Engineer: The starting design is an antibody Fv against a Glyoxalase/Bleomycin resistance protein/Dioxygenase superfamily protein from Oxalobacteraceae.

Target: MHAWLKPAIPKLASLNIERSVVFFEHLGFERVLVEPTVAMVSRGPVDIHFWLTSDASVPRATGCRVNVDDIEALYQEYLALDVVHPDDLLGDKAWGKREFSILDIDGNVLTFAAAIPAAA

Starting design: VH: EVHLLESGGNLVQPGGSLRLSCAASGFDFERHAMSWVRQAPGKGLEWVSGVKVIFGRTDYADAVKGRFTITRDNSKNTLYLQMNSLRAEDTAIYYCAKDEVLGLTLIMDSWGQGTLVTVSS VL: DIQMTQSPSSLSASVGDRVTITCQASQDIKTQLAWYQQKPGKAPELRIYDGSSLYTGVPSRFSGSGSGTDFTFTISSLQPEDIATYYCQQNYRPPYTFGPGTKVDIK

Co-folded model of the target and the binder:
Amino acid sequence: MHAWLKPAIPKLASLNIERSVVFFEHLGFERVLVEPTVAMVSRGPVDIHFWLTSDASVPRATGCRVNVDDIEALYQEYLALDVVHPDDLLGDKAWGKREFSILDIDGNVLTFAAAIPAAA
Amino acid sequence: EVHLLESGGNLVQPGGSLRLSCAASGFDFERHAMSWVRQAPGKGLEWVSGVKVIFGRTDYADAVKGRFTITRDNSKNTLYLQMNSLRAEDTAIYYCAKDEVLGLTLIMDSWGQGTLVTVSS
Amino acid sequence: DIQMTQSPSSLSASVGDRVTITCQASQDIKTQLAWYQQKPGKAPELRIYDGSSLYTGVPSRFSGSGSGTDFTFTISSLQPEDIATYYCQQNYRPPYTFGPGTKVDIK
């Protein structure tokens, strides 16, 4: 008998809870819970939590990775919003994944990853 | 058809102020980043400022920081450039440009015809 | 800020000649470089994006290549309507700086 783990829920630092929630609503997330010092948002099966800090260096050091089915479609969506990290445009990376990253409003880096499609 | 029309260019004295407008049509204005680019007479192109879709985030060239303010009014499909503390070196044709998703990046793919700003005594 | 240079500053060539313009960035800009054509008295027009991709409707005699810091714009067979000034622009990080331009003329 063993316990099965479910997907992790990233906790990202925020300098302003409502502002982070609104930013993620532009990214297609829905607000689940919004409190003065914490919030939760979701898009499909992906949940993200925010916690309040006054230290601007903290969100610049926090981030997460998210697996994506149709990474090309997501890239086009987020590129149009101009949130794609200029150092990590969509591409096939040396570690065998197709990836890109975004920067959120406070500097958190979210990396989106998918398998590289097999040739025909 | 994308159409961008700049207006508000005029003759002003050094230290003066001027507000440029760019009327946009033929695309979903609120879903596109916008830019101002200028060109002094007989000189090259100089990127001046840009405004993003989310929260209207802005960037400026060093030469205009603190003096120019880019804004957008999505209800009027209009981009603005407020220019304060004008200097002779701000004399230029000012172009409005629309960004578009092309390949891996955003690129200015449509430009207006420009409006002339002259700063002289 | 990223500085952009172009070479040559001007050139004259005959109709049918191959024309090559280079652009250098002061730091690695990946492939995030665009080329614009500006005819006298007109607004600039996009020709190449992402370093080498041809914008829609642009004649196939135009091409771009390069990555990192060194980029090249080529007109394979110069035509009279190609008289213009050509600018590169990096779109990697703001401020999104232009090169100083290359004026192309017909002999």
């Amino acid at each position: 008998m063993h316990a099965w783990l479910k997907p992790a829920i990233p906790k990202l630092a925020s300098l302003n809870i409502e502002r982070s929630v609104v930013f993620f609503e532009h990214l297609g997330f829905e607000r689940v819970l919004v409190e003065p010092t914490v919030a939760m948002v979701s898009r499909g099966p992906v949940d993200i939590h925010f916690w309040l800090t006054s230290d601007a260096s903290v969100p610049r050091a926090t981030g997460c990775r998210v697996n994506v089915d149709d990474i090309e479609a997501l890239y086009q969506e987020y590129l149009a919003l101009d949130v794609v990290h200029p150092d990590d445009l969509l591409g096939d990376k040396a570690w065998g994944k197709r990836e890109f990253s975004i920067l959120d409003i406070d500097g958190n880096v979210l990396t989106f990853a998918a398998a590289i499609p097999a040739a025909a | 058809e994308v159409h961008l029309l700049e207006s508000g260019g005029n003759l002003v004295q050094p230290g003066g102020s001027l507000r440029l407008s760019c009327a946009a049509s033929g695309f979903d204005f609120e879903r596109h980043a916008m830019s101002w680019v200028r060109q002094a007479p007989g000189k090259g192109l100089e990127w001046v400022s840009g405004v993003k879709v989310i929260f209207g985030r802005t960037d400026y060239a060093d030469a205009v920081k603190g003096r120019f303010t880019i804004t957008r009014d999505n209800s009027k499909n209009t981009l603005y450039l407020q220019m304060n503390s004008l200097r002779a070196e701000d004399t230029a044709i000012y172009y409005c440009a629309k960004d578009e998703v092309l390949g891996l990046t955003l690129i200015m793919d449509s430009w207006g015809q420009g409006t002339l700003v002259t700063v002289s005594s | 800020d990223i500085q952009m240079t172009q070479s040559p500053s001007s050139l004259s060539a005959s109709v049918g000649d191959r024309v090559t313009i280079t652009c250098q960035a002061s730091q690695d800009i990946k492939t995030q470089l665009a080329w614009y054509q500006q005819k006298p008295g007109k607004a600039p027009e996009l020709r190449i994006y992402d370093g080498s991709s041809l914008y829609t409707g642009v004649p196939s005699r135009f091409s771009g290549s390069g990555s990192g810091t060194d980029f090249t714009f080529t007109i394979s067979s110069l035509q009279p309507e190609d008289i213009a000034t050509y600018y590169c622009q990096q779109n990697y990080r703001p401020p999104y700086t232009f090169g100083p331009g290359t004026k192309v003329d017909i002999k």

How does it sit?

Analyst: All structures and binding effects here are computed, not measured. HC and LC mark the antibody's heavy and light chains, and unprefixed residues are the target's. Numbering is sequential along each chain.

In CDR-H2, HC Ile54 and HC Phe55 cover a largely hydrophobic patch around Phe23, while HC Lys52 forms a salt bridge with Asp82. In CDR-H3, HC Val101, HC Leu104 and HC Leu106 lie along the helix bearing Tyr75 and Leu79. LC Gln32, LC Tyr92 and LC Arg93 meet the loop containing Pro86, Asp87 and Leu89. This is our first working design.

Engineer: Would a variant with HC Arg57→Thr, HC Leu104→Phe and LC Arg93→Leu be a stronger or weaker candidate?

Analyst: Much weaker, the predictions suggest. HC Arg57 only grazes the target, but HC Leu104 rests against Tyr75 and LC Arg93 pairs with Asp87. The variant has no reliable pose. Losing the salt bridge or crowding the helix could be responsible.

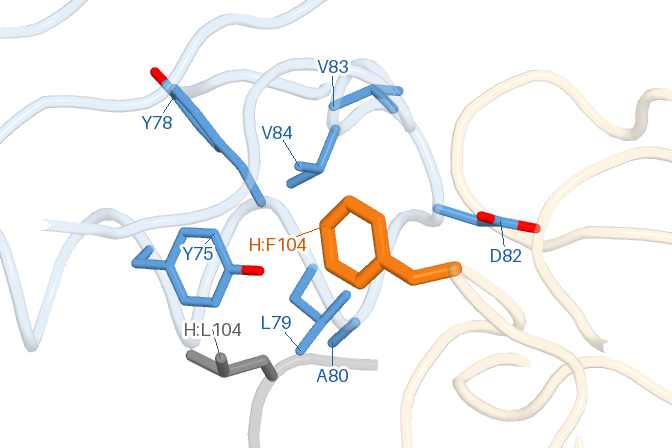
HC Leu104→Phe near Tyr75 and Leu79, overlaid on the earlier pose, with the old side chain gray, the new orange and target residues blue. Throughout, dashed lines are the polar contacts of just the one model drawn; the description keeps to bonds found in a majority of the models.

Engineer: Determine whether binding rises after HC Val53→Pro, HC Asp99→His and LC Gln32→Asn.

Analyst: No, predicted binding falls. Beforehand, HC Val53 brushes Ala80 and Leu81, HC Asp99 makes no lasting contact, and LC Gln32 leans on Leu89. The shorter asparagine might lose that reach, but the variant's placement is too uncertain to tell.

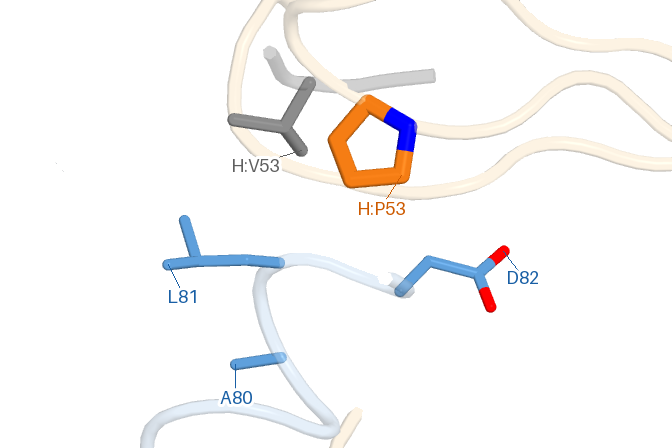
HC Val53→Pro beside Ala80, Leu81 and Asp82.

Engineer: Consider HC Arg31→Lys, HC Val53→Pro and LC Tyr92→Leu. Do they raise, lower or preserve binding?

Analyst: They lower it in the model. Both original HC residues touch the target only lightly, whereas LC Tyr92 lies against Pro86 and hydrogen-bonds to Asp87. Leucine's side chain cannot make that bond, a possible cost in this setting, though no dependable pose shows what happens instead.

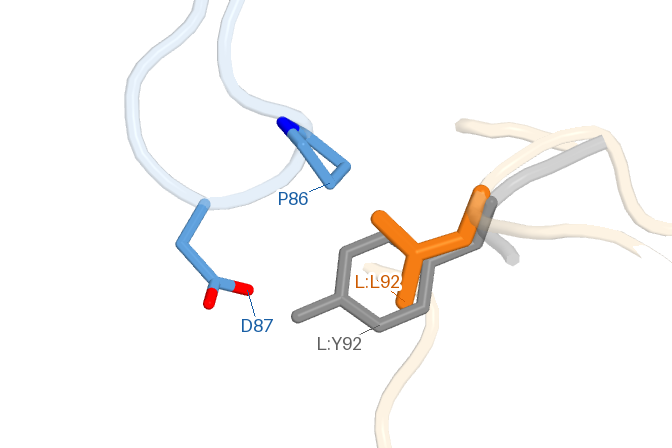
LC Tyr92→Leu near Pro86 and Asp87, overlaid on the earlier pose.

Engineer: In which direction do LC Gly51→Ala and LC Tyr92→Leu push binding?

Analyst: Sharply downward, as computed. The tyrosine's bond to Asp87 is again removed, and the variant cannot be placed with confidence. LC Gly51 has no regular target contact, so any effect of alanine may come through the shape of CDR-L2.

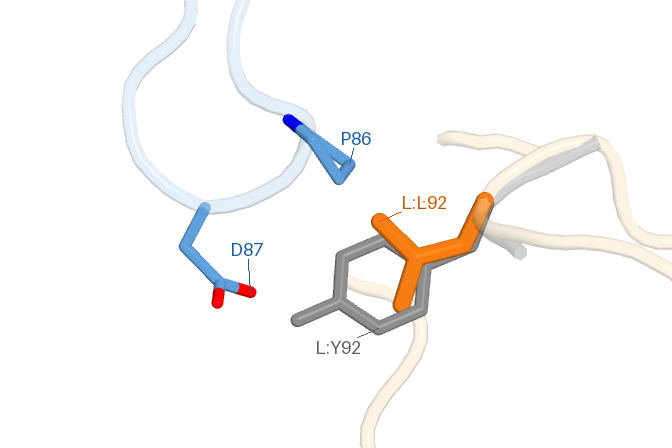
LC Tyr92→Leu superimposed on the earlier pose beside Pro86 and Asp87.

Engineer: I only have budget for variants that improve binding. Does HC Leu104→Asn qualify?

Analyst: It doesn't; predicted binding drops steeply. Leucine meets Tyr75 through side-chain packing and a backbone hydrogen bond, and with asparagine no convincing pose emerges. Since the backbone groups remain, this particular design probably depends on the hydrophobic side chain.

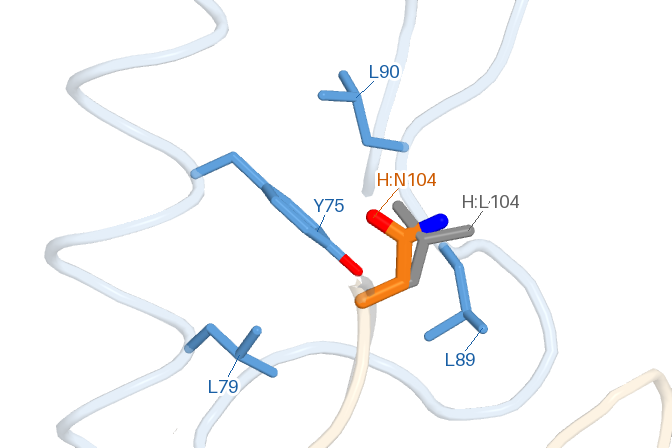
HC Leu104→Asn among Tyr75, Leu79, Leu89 and Leu90.

Engineer: Would HC Thr105→Ser with LC Tyr92→Leu make a stronger or weaker candidate?

Analyst: Far weaker, by prediction. HC Thr105 skims Leu79 and Leu89, and serine lacks its methyl group, while LC Leu92 gives up the Asp87 bond. Both could loosen the hold around this loop, but the new contacts are unresolved. The working design is still the starting one.

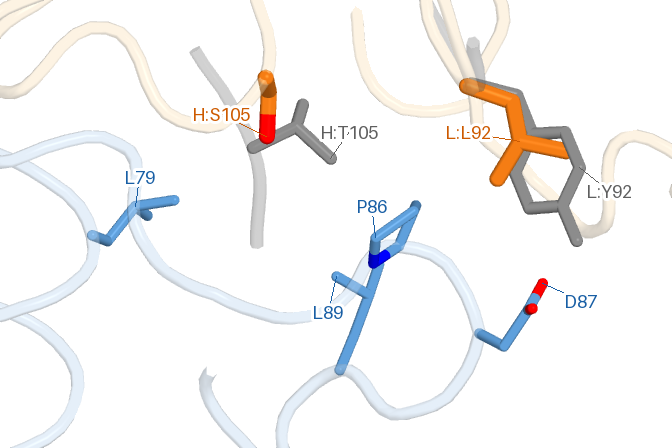
LC Tyr92→Leu and HC Thr105→Ser on the earlier pose, near Leu79, Pro86, Asp87 and Leu89.

Engineer: Determine whether binding rises after HC Phe55→Met and LC Thr31→Lys.

Analyst: Yes, it is predicted to rise, and this becomes the working design. Phenylalanine contacts Arg19, Val22, Phe23 and Ile105; methionine settles against Val22, Phe23 and His26. Its flexible chain may follow the helix surface better. LC position 31 makes no steady contact before or after, though its contribution cannot be excluded.

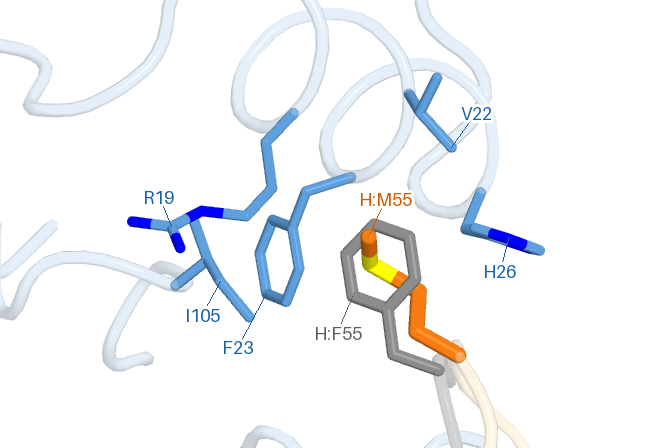
HC Phe55→Met with Arg19, Val22, Phe23, His26 and Ile105.

Engineer: Consider HC Met55→Tyr. Does it raise, lower or preserve binding?

Analyst: It greatly lowers modelled binding. Tyrosine leaves Val22, Phe23 and His26 and rests only on Ile105. Phenylalanine can reach that helix, so the likely difficulty is a polar hydroxyl extending an already rigid ring.

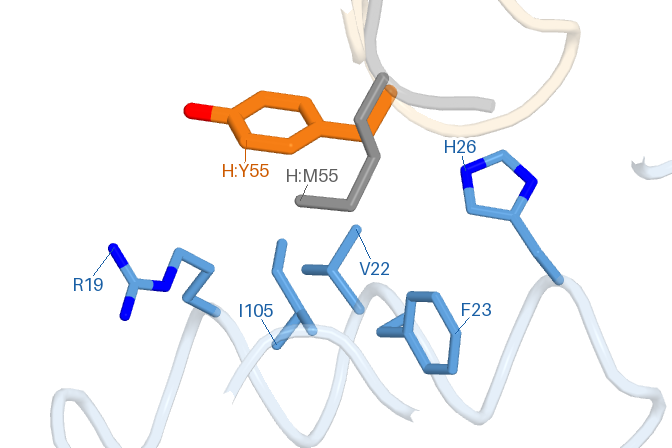
HC Met55→Tyr with Val22, Phe23, His26 and Ile105.

Engineer: In which direction do HC Gly103→Gln and LC Tyr92→Arg push binding?

Analyst: Far downward, the model says, leaving no trustworthy pose. HC Gly103 just reaches Gln76 and Leu79, where a side chain might crowd the helix. Arginine could in principle pair with Asp87, but it sacrifices the ring lying against Pro86. Either substitution could be responsible.

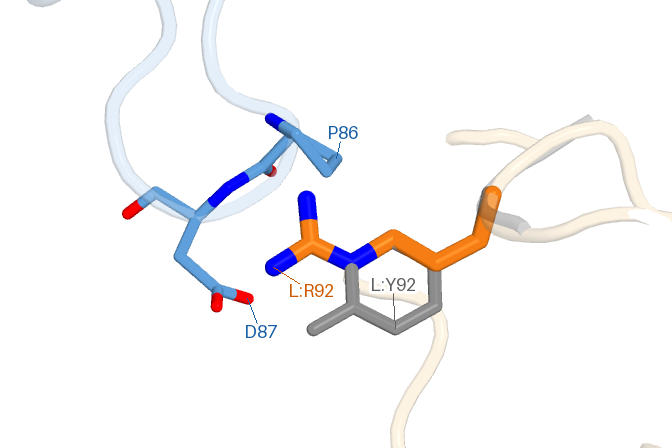
LC Tyr92→Arg near Pro86 and Asp87, overlaid on the earlier pose.

Engineer: My budget covers only improvements. Does combining HC Ala33→Lys, HC Val53→Pro and LC Tyr92→Leu qualify?

Analyst: It qualifies; predicted binding goes up greatly, and all three enter the working design. Where alanine has no stable contact, HC Lys33 forms a salt bridge with Asp82. HC Pro53 keeps valine's contact with Leu81. LC Leu92 retains Pro86 and trades the Asp87 bond for packing against Leu89.

Nearby, HC Lys52 gains a hydrogen bond to Asp82's backbone and LC Arg93 reaches Pro86, although HC Asp59 brings a like charge close to Asp82. The new lysine is a tempting explanation, since the other substitutions appear in earlier losing combinations, but this step doesn't isolate it.

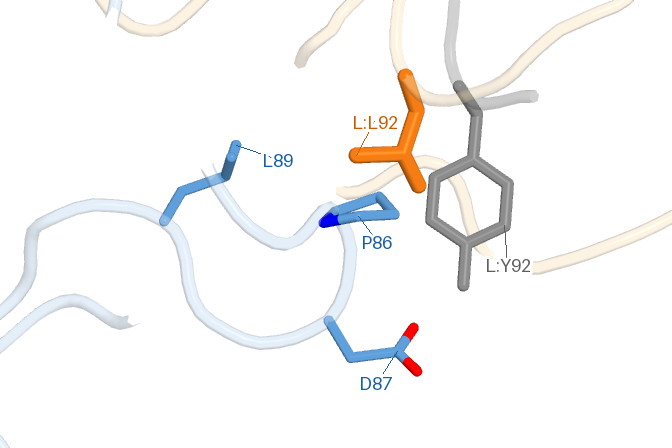
LC Tyr92→Leu beside Pro86, Asp87 and Leu89.

Engineer: Would a variant with HC Pro53→Thr, HC Ile54→Phe and HC Leu106→Ser be a stronger or weaker candidate?

Analyst: Much weaker, going by the predictions. In the working design, HC Pro53 touches Leu81, HC Ile54 fits among Phe23, His26 and Leu81, and HC Leu106 lies against Leu79 and Asp82. Phenylalanine may be too bulky for isoleucine's niche, and serine offers little hydrophobic surface. With simultaneous changes and no settled pose, the cause stays open.

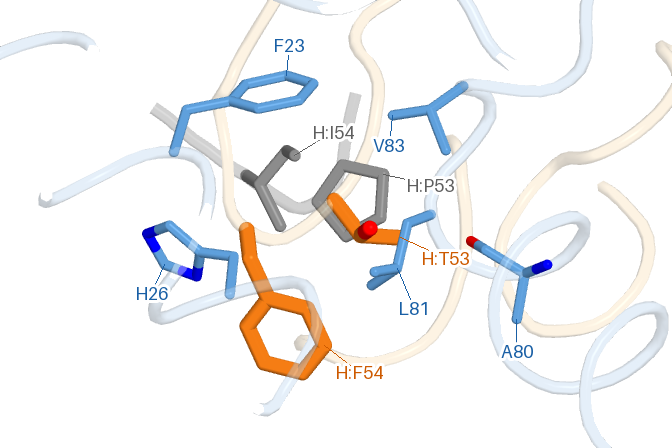
HC Ile54→Phe and HC Pro53→Thr overlaid on the earlier pose, near Phe23, His26 and Leu81.

Engineer: Determine whether binding rises after HC Leu104→Asn and LC Gln32→Asn.

Analyst: No, predicted binding stays about flat, so the working design is unchanged. HC Asn104 still lies against Tyr75, losing the backbone bond there but hydrogen-bonding to Gln76. LC Asn32 nearly lets go of Leu89. Meanwhile, HC Gly103's backbone bonds to Gln76 and HC Ile54 reaches Val83. These gains may offset the losses, and firmer anchoring elsewhere may explain why the previously costly HC Asn104 is now tolerated.

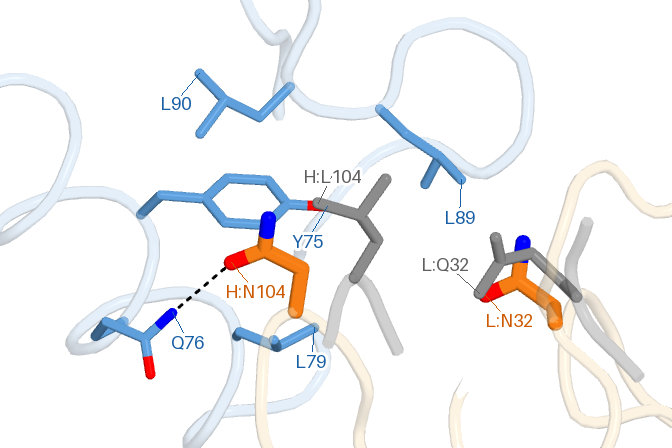
HC Leu104→Asn and LC Gln32→Asn with Tyr75, Gln76, Leu79 and Leu89.

Engineer: Consider HC Ile54→Leu with LC Leu92→Tyr. Does that raise, lower or preserve binding?

Analyst: It lowers computed binding. HC Leu54 keeps His26 and Leu81 but loses Phe23, which suggests that branching matters even between side chains of equal size. LC Tyr92 regains the Asp87 bond and gives up Leu89. HC Asp59 no longer sits close to Asp82, but that relief apparently doesn't repay the lost packing. This step cannot separate the two substitutions.

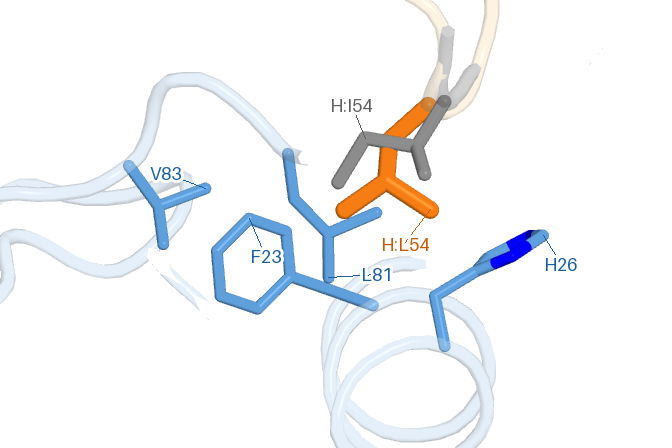
HC Ile54→Leu among Phe23, His26, Leu81 and Val83.

Engineer: In which direction does HC Pro53→Phe push binding?

Analyst: Steeply downward, by prediction. Both residues rest on Leu81, and HC Ile54 even gains Val83, so the contacts don't explain the drop. Perhaps a large ring strains CDR-H2 where the smaller valine and proline fit.

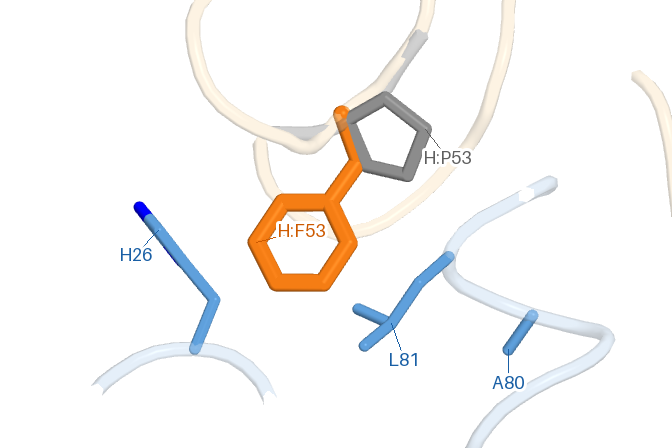
HC Pro53→Phe near His26, Ala80 and Leu81.

Engineer: I can only pay for better binding. Does HC Arg57→Leu qualify?

Analyst: It qualifies; binding is expected to go up, and leucine joins the working design. Arginine rests only on Ile105, whereas leucine covers both Ile105 and Phe23, and HC Ile54 now meets Val83. Replacing a charged side chain with a nonpolar one probably suits this hydrophobic patch, and here the substitution is isolated.

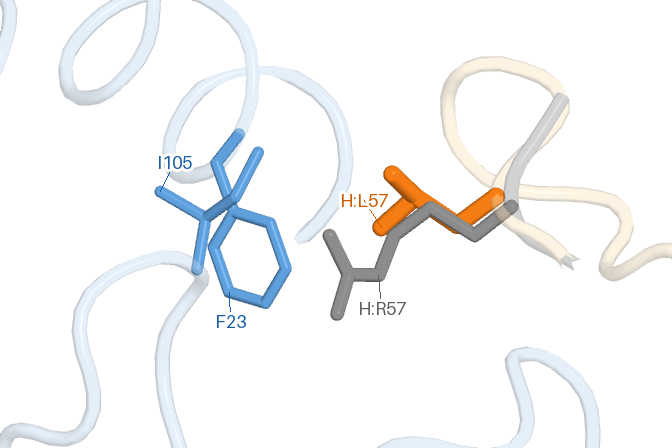
HC Arg57→Leu beside Phe23 and Ile105.

Engineer: Which design comes out best overall?

Analyst: The present working design, which is predicted to bind far better than the start and has a confidently modelled interface. It carries HC Ala33→Lys, HC Val53→Pro, HC Phe55→Met, HC Arg57→Leu, LC Thr31→Lys and LC Tyr92→Leu.

Final design: VH: EVHLLESGGNLVQPGGSLRLSCAASGFDFERHKMSWVRQAPGKGLEWVSGVKPIMGLTDYADAVKGRFTITRDNSKNTLYLQMNSLRAEDTAIYYCAKDEVLGLTLIMDSWGQGTLVTVSS VL: DIQMTQSPSSLSASVGDRVTITCQASQDIKKQLAWYQQKPGKAPELRIYDGSSLYTGVPSRFSGSGSGTDFTFTISSLQPEDIATYYCQQNLRPPYTFGPGTKVDIK

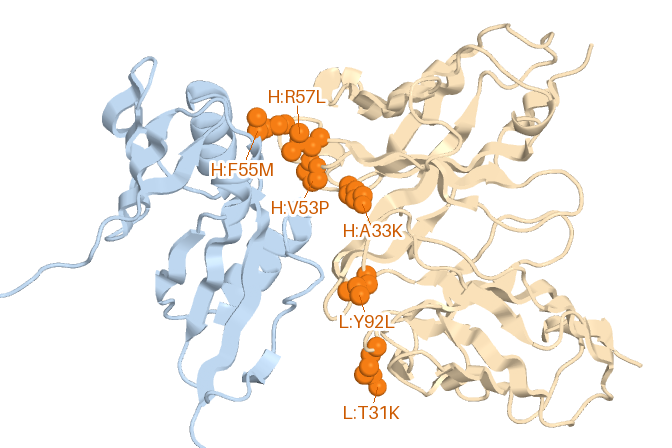
The whole final complex, with the target pale blue, the binder pale orange and side chains that differ from the start as orange spheres.

Engineer: What does this target want from a binder?

Analyst: The predictions favor nonpolar, nonaromatic side chains over the Phe23 patch: HC Ile54, HC Met55 and HC Leu57, with compact HC Pro53 against Leu81. They also favor positive charges facing the acidic loop residues, with HC Lys33 and HC Lys52 at Asp82 and LC Arg93 at Asp87. Hydrophobic HC Val101, HC Leu104 and HC Leu106 line the Tyr75 helix, while LC Leu92 covers Pro86 and shares Leu89 with LC Gln32.

They argue most clearly against phenylalanine at HC position 53 and tyrosine at HC position 55. Replacing HC Ile54, HC Gly103, HC Leu106 or LC Arg93 also looks risky, though that evidence comes from combined substitutions. Context matters too: LC Leu92 and HC Asn104 fare well or tolerably only in designs with both lysines at Asp82, so the predictions favor securing that anchor before changing those contacts.